The target is a GIY-YIG domain-containing protein from Chitinophaga.

Target sequence: MDHNILDVSLVEGMQTMQLFSKETNLDGLDNLAAIPASPAVYAICGRVNGKPANPRFVGATMNLREAVIAHFGDDGKDSCLQAFLHSIKLKDLVFEIISEPSPAVLEAKAGQWKETLKPVCNEIINKVY

Starting minibinder sequence: NEEGEGPGSFYLTLRDLRLLYRARPKAFPRQAKVYLKQTKDPAERRRRAEEVRQVVAEERAARAAAQ

Folding the sequences together gives this model.
Amino acid sequence: MDHNILDVSLVEGMQTMQLFSKETNLDGLDNLAAIPASPAVYAICGRVNGKPANPRFVGATMNLREAVIAHFGDDGKDSCLQAFLHSIKLKDLVFEIISEPSPAVLEAKAGQWKETLKPVCNEIINKVY
Amino acid sequence: NEEGEGPGSFYLTLRDLRLLYRARPKAFPRQAKVYLKQTKDPAERRRRAEEVRQVVAEERAARAAAQ
Repeated sequence: MDHNILDVSLVEGMQTMQLFSKETNLDGLDNLAAIPASPAVYAICGRVNGKPANPRFVGATMNLREAVIAHFGDDGKDSCLQAFLHSIKLKDLVFEIISEPSPAVLEAKAGQWKETLKPVCNEIINKVY
Repeated sequence: NEEGEGPGSFYLTLRDLRLLYRARPKAFPRQAKVYLKQTKDPAERRRRAEEVRQVVAEERAARAAAQ
């Protein structure tokens, strides 16, 4: 499997936080309170050599914390993203807080991020991990 | 504690816990503990503990009723 390390410096305002819990905890929600409950565009990525890598999913939301909680639900266990979230792999959340959100702004930002990052799971090719 | 202060919220809410219980119940106990520890007042902590128990009871009842 090829690995693409994200160059987060190319997207102004992008922030990164680790979703993976410490040591052997696989649920990825160890520090839920640190995820802003704010409008955002975001990517769910792996982590290679200390950097976000191999983006799997891009989305936009009025509440980033709630969106992340929803992604960890049991729905669609065979989906590309769900397979990644249930794996032991390290996970990074990369996001930009949107100060003036609207459906049009969120959609446009998500489109720009999808074009730049080319997330694997949004393009609907499931891979066994 | 003042919830929702500053850029983005850094405090868990009861709604966050409810959503977490629905989505990933294995992660709920740890995050419920974080919620309880957000206050230093023992009376408020006991009230929050009761709220957490009520969320679990309500969600279990809703799940059972859907069957």

All structures and binding effects described here are computed predictions, and none has been measured.

The first candidate, D16E, is predicted to bind far worse than the starting design, which remains the incumbent. Asp16, in the binder's first helix, forms a salt bridge with target Arg65 while lying near the like charge of target Glu66. With glutamate, the binder cannot be placed reliably. Since the charge is unchanged, the extra methylene may misalign the carboxylate between these neighbors.

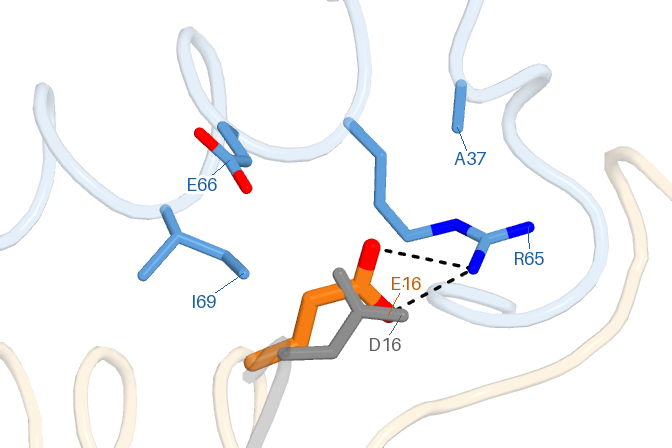
D16E is shown near target Arg65 and Glu66, with the old side chain gray, the new one orange and target residues blue. In every panel, a dashed line is a polar contact in that particular model; some don't hold up in repeat predictions, and the text doesn't count them.

The calculation strongly disfavors A27Q. Ala27, in the binder's second helix, only grazes target loop residues Asp27 and Leu29, and the glutamine variant yields no dependable model of the complex. There may be too little room against this loop for a longer side chain.

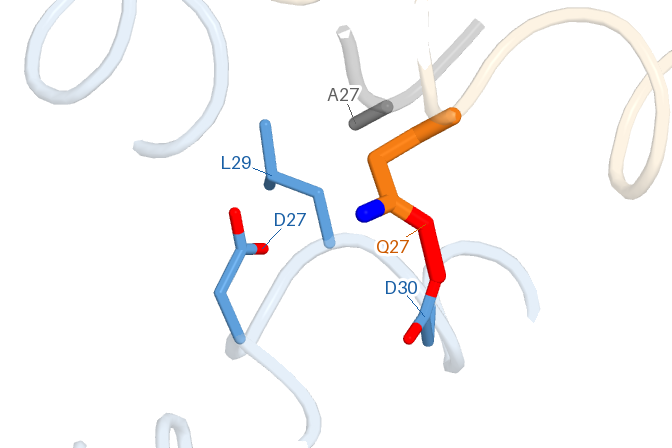
A27Q is shown with target Asp27, Leu29 and Asp30.

R24Y is predicted to bind far better and becomes the incumbent. Arg24, in the loop between the binder's first two helices, rests against target Asp27 and Leu29. Tyrosine keeps the Asp27 contact and reaches target Phe72 and His86, both in helices. These ring-bearing residues plausibly suit an aromatic partner better than a flexible, charged one.

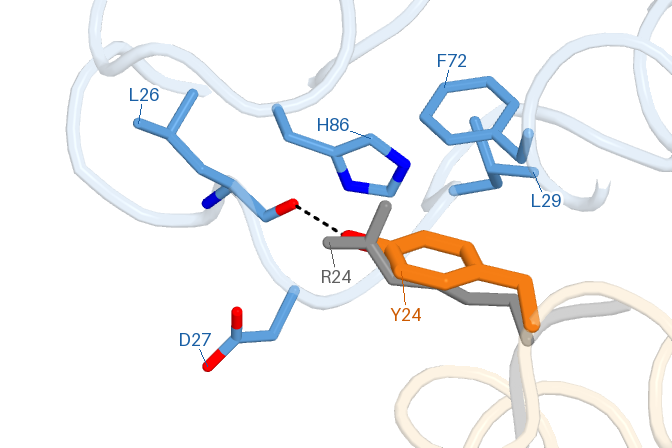
R24Y is shown with target Asp27, Leu29, Phe72 and His86.

On the R24Y background, A27H is strongly disfavored by the calculation. Binder Ala27 lightly contacts target Asp27, Gly28 and Leu29, whereas histidine leaves the binding mode unresolved. As with glutamine, crowding against the target loop is a reasonable inference.

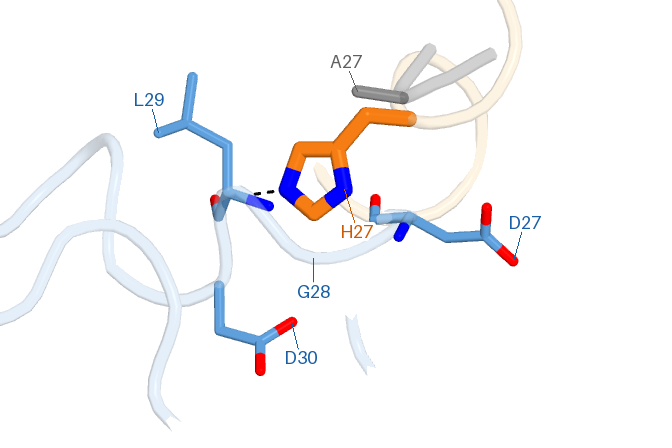
A27H is shown beside target Asp27, Gly28, Leu29 and Asp30.

The A27G candidate is predicted to bind worse than the incumbent. Glycine makes no persistent target contact, and neighboring binder Lys26 loses its contact with target Asp27. The alanine methyl group may supply useful packing, and glycine's flexibility may also loosen the second helix.

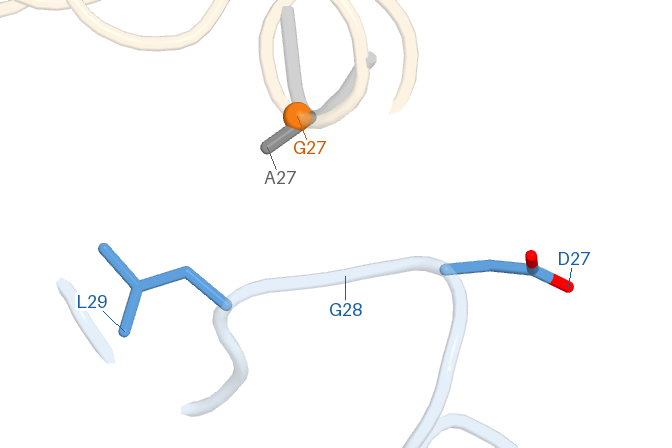
A27G is shown with target Asp27, Gly28 and Leu29.

For L12F, predicted binding is far worse. Leu12, in the loop preceding the binder's first helix, nestles against target Leu32, Ala33 and Arg65. Phenylalanine gives no trustworthy arrangement of the two chains. Both side chains are hydrophobic, which suggests that the broad, rigid ring is a poor fit here.

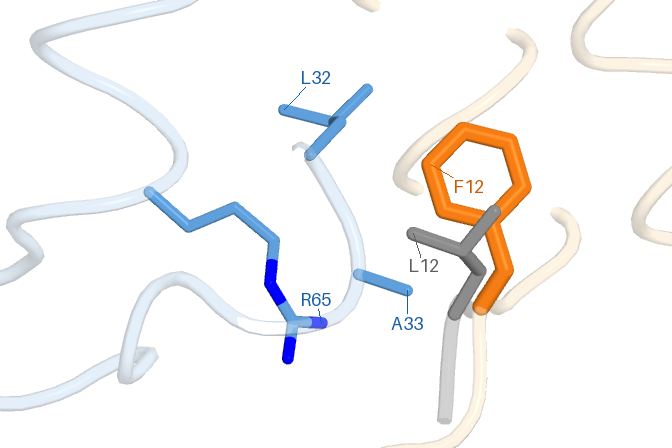
L12F is shown with target Leu32, Ala33 and Arg65.

L12Q is strongly disfavored by the calculation. In place of leucine's contacts with target Leu32, Ala33 and Arg65, there is no reliably modelled interface. A polar amide would probably shed water on this largely nonpolar patch without finding compensating hydrogen bonds.

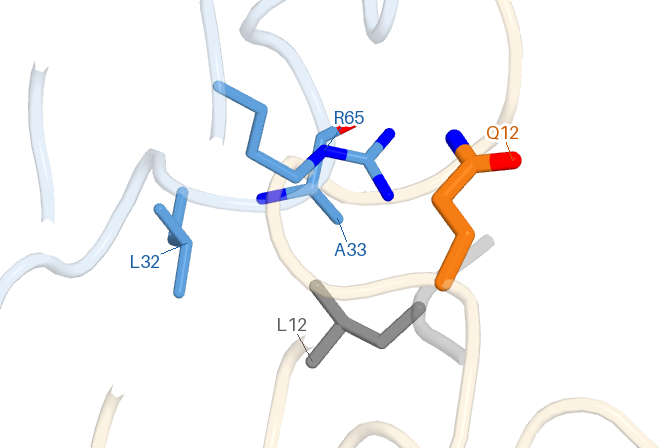
L12Q is laid onto the earlier design's pose, beside target Leu32, Ala33 and Arg65.

With L12M, the binder is predicted to bind far worse. Methionine still lies against target Leu32 and Ala33 but lacks leucine's contact with target Arg65. That difference alone hardly explains so large an effect. Together, the substitutions at this position suggest a need for leucine's branched shape as well as its hydrophobicity.

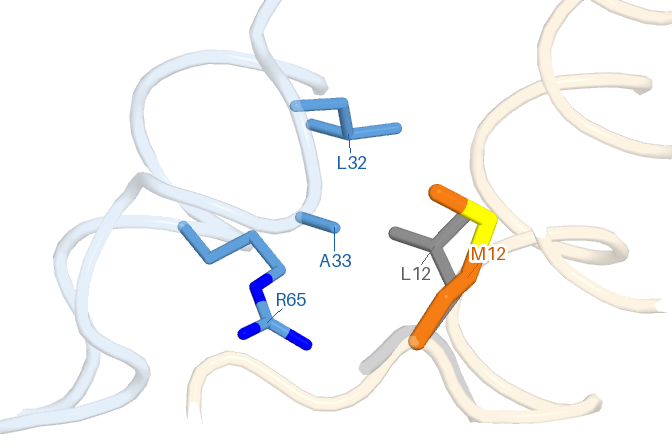
L12M is shown with target Leu32, Ala33 and Arg65.

F10L leaves predicted binding essentially unchanged and is not adopted. Binder loop residue Phe10 contacts target Ala33 and Ala34, while leucine retains only the Ala34 contact. The aromatic ring and its reach to Ala33 therefore appear to offer little net benefit.

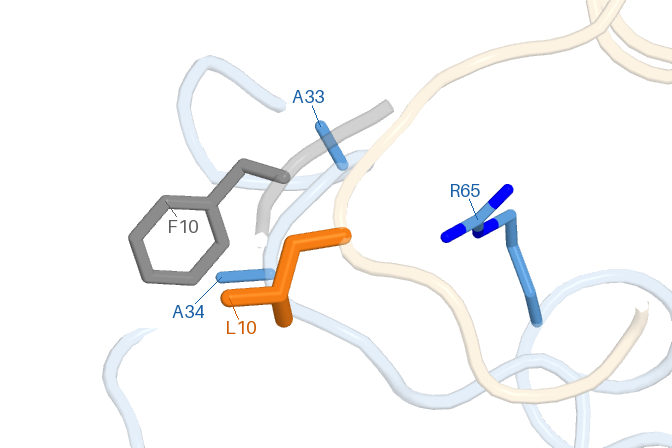
F10L is shown with target Ala33, Ala34 and Arg65.

A27Y is predicted to bind far worse than the incumbent. Where alanine only brushes the target loop, tyrosine presses against target Asp27 and Gly28, but binder Lys26 loses its contact with Asp27. The ring may make its own contacts at the expense of the surrounding fit, consistent with the other enlargements at this position.

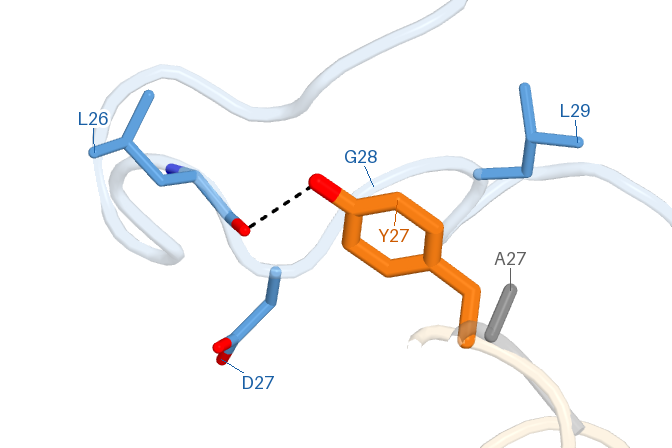
A27Y is shown beside target Leu26, Asp27, Gly28 and Leu29.

The calculation strongly disfavors L20F. Leu20, in the binder's first helix, sits against target Leu32. Phenylalanine contacts target Phe20, Leu32, Ile69 and Phe72, but the binder docks differently. The larger side chain may not fit the original arrangement, and its additional hydrophobic partners apparently do not compensate.

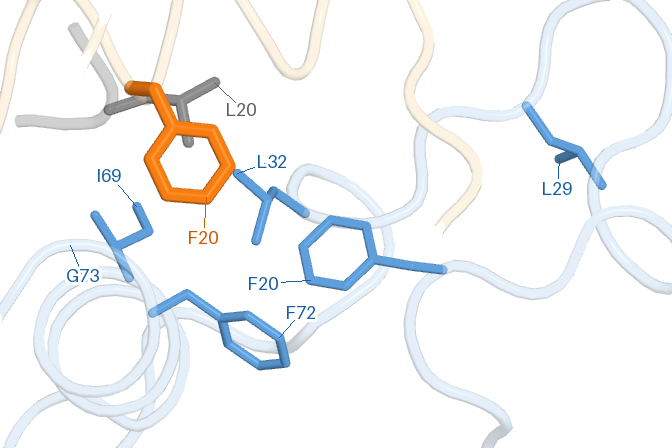
L20F is shown among target Phe20, Leu32, Ile69 and Phe72.

Predicted binding is worse with R30W. Arg30, in the binder's second helix, forms a salt bridge with target Asp30. Tryptophan instead leans on target Thr24, while binder Ser9 gains a contact with target Pro36. The charge pair with this acidic loop seems to be worth more than the new packing.

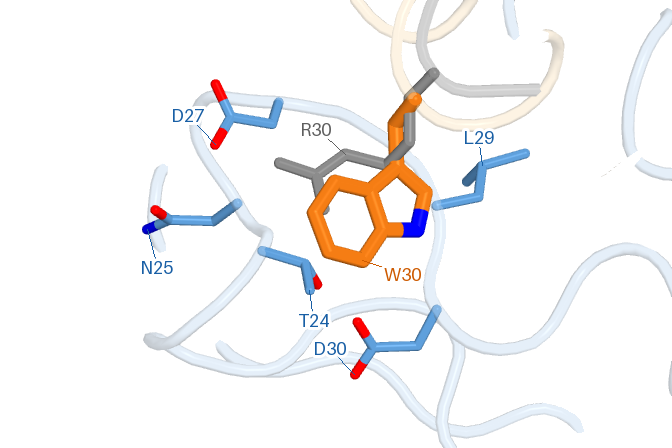
R30W is shown with target Thr24, Asp27 and Asp30.

The L20R candidate is predicted to bind far worse. The incumbent's leucine meets target Leu32, whereas arginine leaves the binder without a well-defined placement. Introducing a long, charged side chain into this hydrophobic part of the interface is likely to be costly in both space and desolvation.

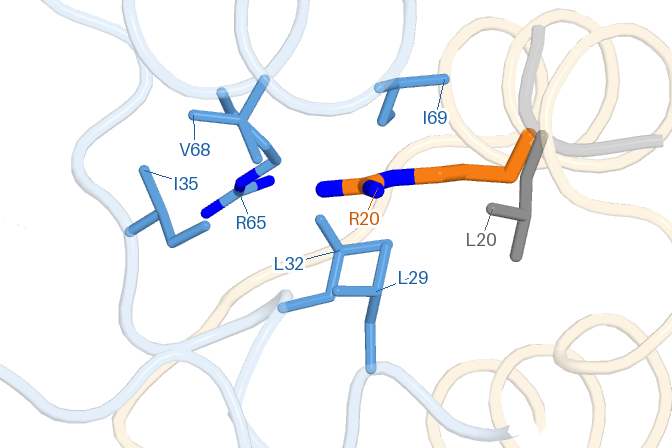
L20R is laid onto the earlier design's pose, near target Leu29, Leu32, Arg65 and Ile69.

Y24F is about neutral in the calculation, so the incumbent keeps tyrosine. Phenylalanine preserves the contacts with target Phe72 and His86 and gives up the one with target Asp27. This comparison suggests that the benefit of R24Y comes mainly from the aromatic ring, with little contribution from the hydroxyl.

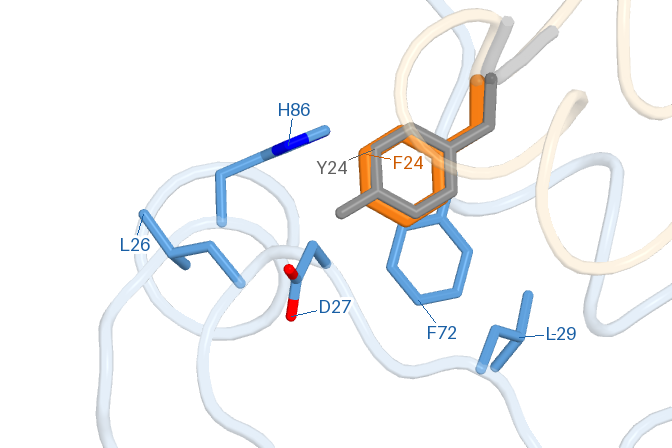
Y24F is shown with target Asp27, Phe72 and His86.

F10P is predicted to bind better and joins R24Y in the incumbent. Phenylalanine lies against target Ala33 and Ala34, whereas proline only skims target Ala33 and Arg65. Elsewhere, binder Ala27 settles more firmly against target Asp27. Proline's own contacts do not explain the gain. Its constrained backbone may help shape the loop in which binder Ser9 and Tyr11 hydrogen-bond to target Arg65, an effect that leucine would not provide.

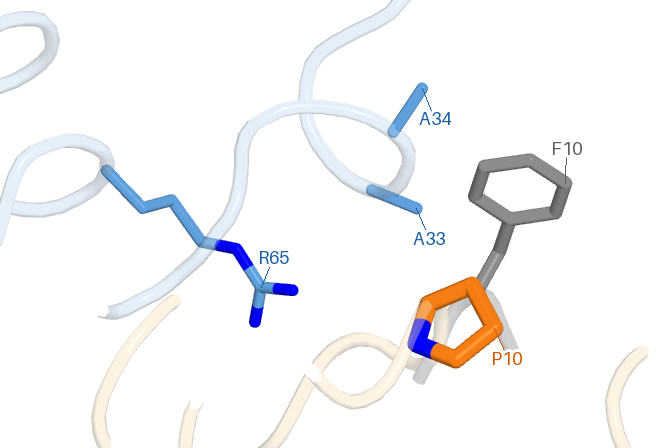
F10P is shown with target Ala33, Ala34 and Arg65.

P7H makes no appreciable difference to predicted binding and is not carried forward. Pro7, in the binder's N-terminal loop, has only marginal contact with target Ala37 and Ser38, and histidine has no consistent partner. Binder Ala27 gains a contact with target Leu29 without evident benefit. Position 7 appears peripheral to the interface.

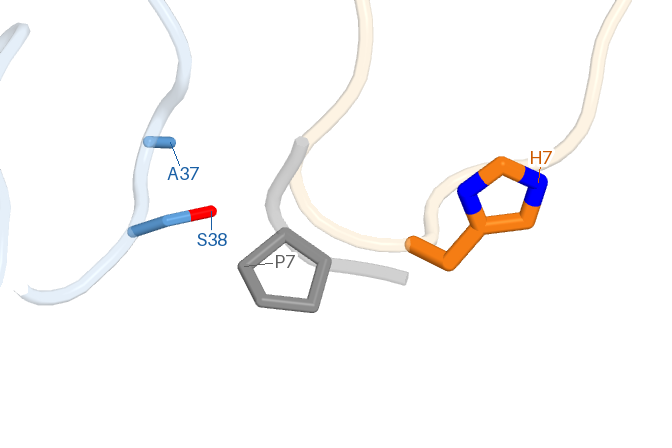
P7H is shown with target Ala37 and Ser38.

The best design overall carries F10P+R24Y and is predicted to bind far better than the starting design, with a confidently modelled interface.

Final minibinder sequence: NEEGEGPGSPYLTLRDLRLLYRAYPKAFPRQAKVYLKQTKDPAERRRRAEEVRQVVAEERAARAAAQ

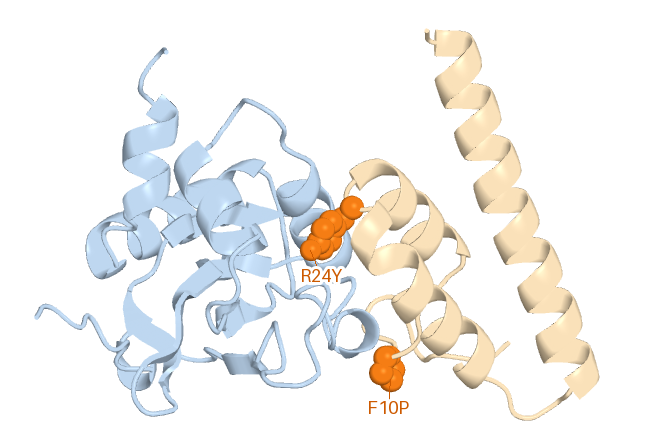
The final complex is shown with the target pale blue, the binder pale orange and the side chains changed by F10P+R24Y as orange spheres.

Against this target, the predictions favor closely fitted hydrophobic side chains flanked by complementary charges. Binder Leu12 and Leu20 cover target Leu32, with Leu12 also meeting target Ala33, and Leu20 and binder Ala23 meeting target Ile69. Binder position 24 calls for an aromatic ring against target Phe72 and His86. Tyrosine there also hydrogen-bonds to the backbone of target Asp27 in the final model, although phenylalanine does about as well in the earlier background. Alanine is preferred at binder position 27, against the target loop, and proline at position 10, perhaps for its effect on the backbone.

The modelled polar contacts pair binder Asp16 and the backbones of Ser9 and Tyr11 with target Arg65, binder Arg15 with target Glu66, and binder Arg30 with target Asp27 and Asp30. Binder Gln31 hydrogen-bonds to the backbone of target Leu29. Of these binder positions, only 16 and 30 are probed by substitution, and the results point to a short acid and a positive charge, respectively.

The predictions argue against lengthening binder Asp16, trading Arg30 for an aromatic residue, enlarging or removing the Ala27 side chain, and replacing Leu12 or Leu20 with aromatic or polar residues. Even methionine is disfavored at position 12. Additional contacts bring no predicted advantage when they come with an altered binding mode or a lost salt bridge.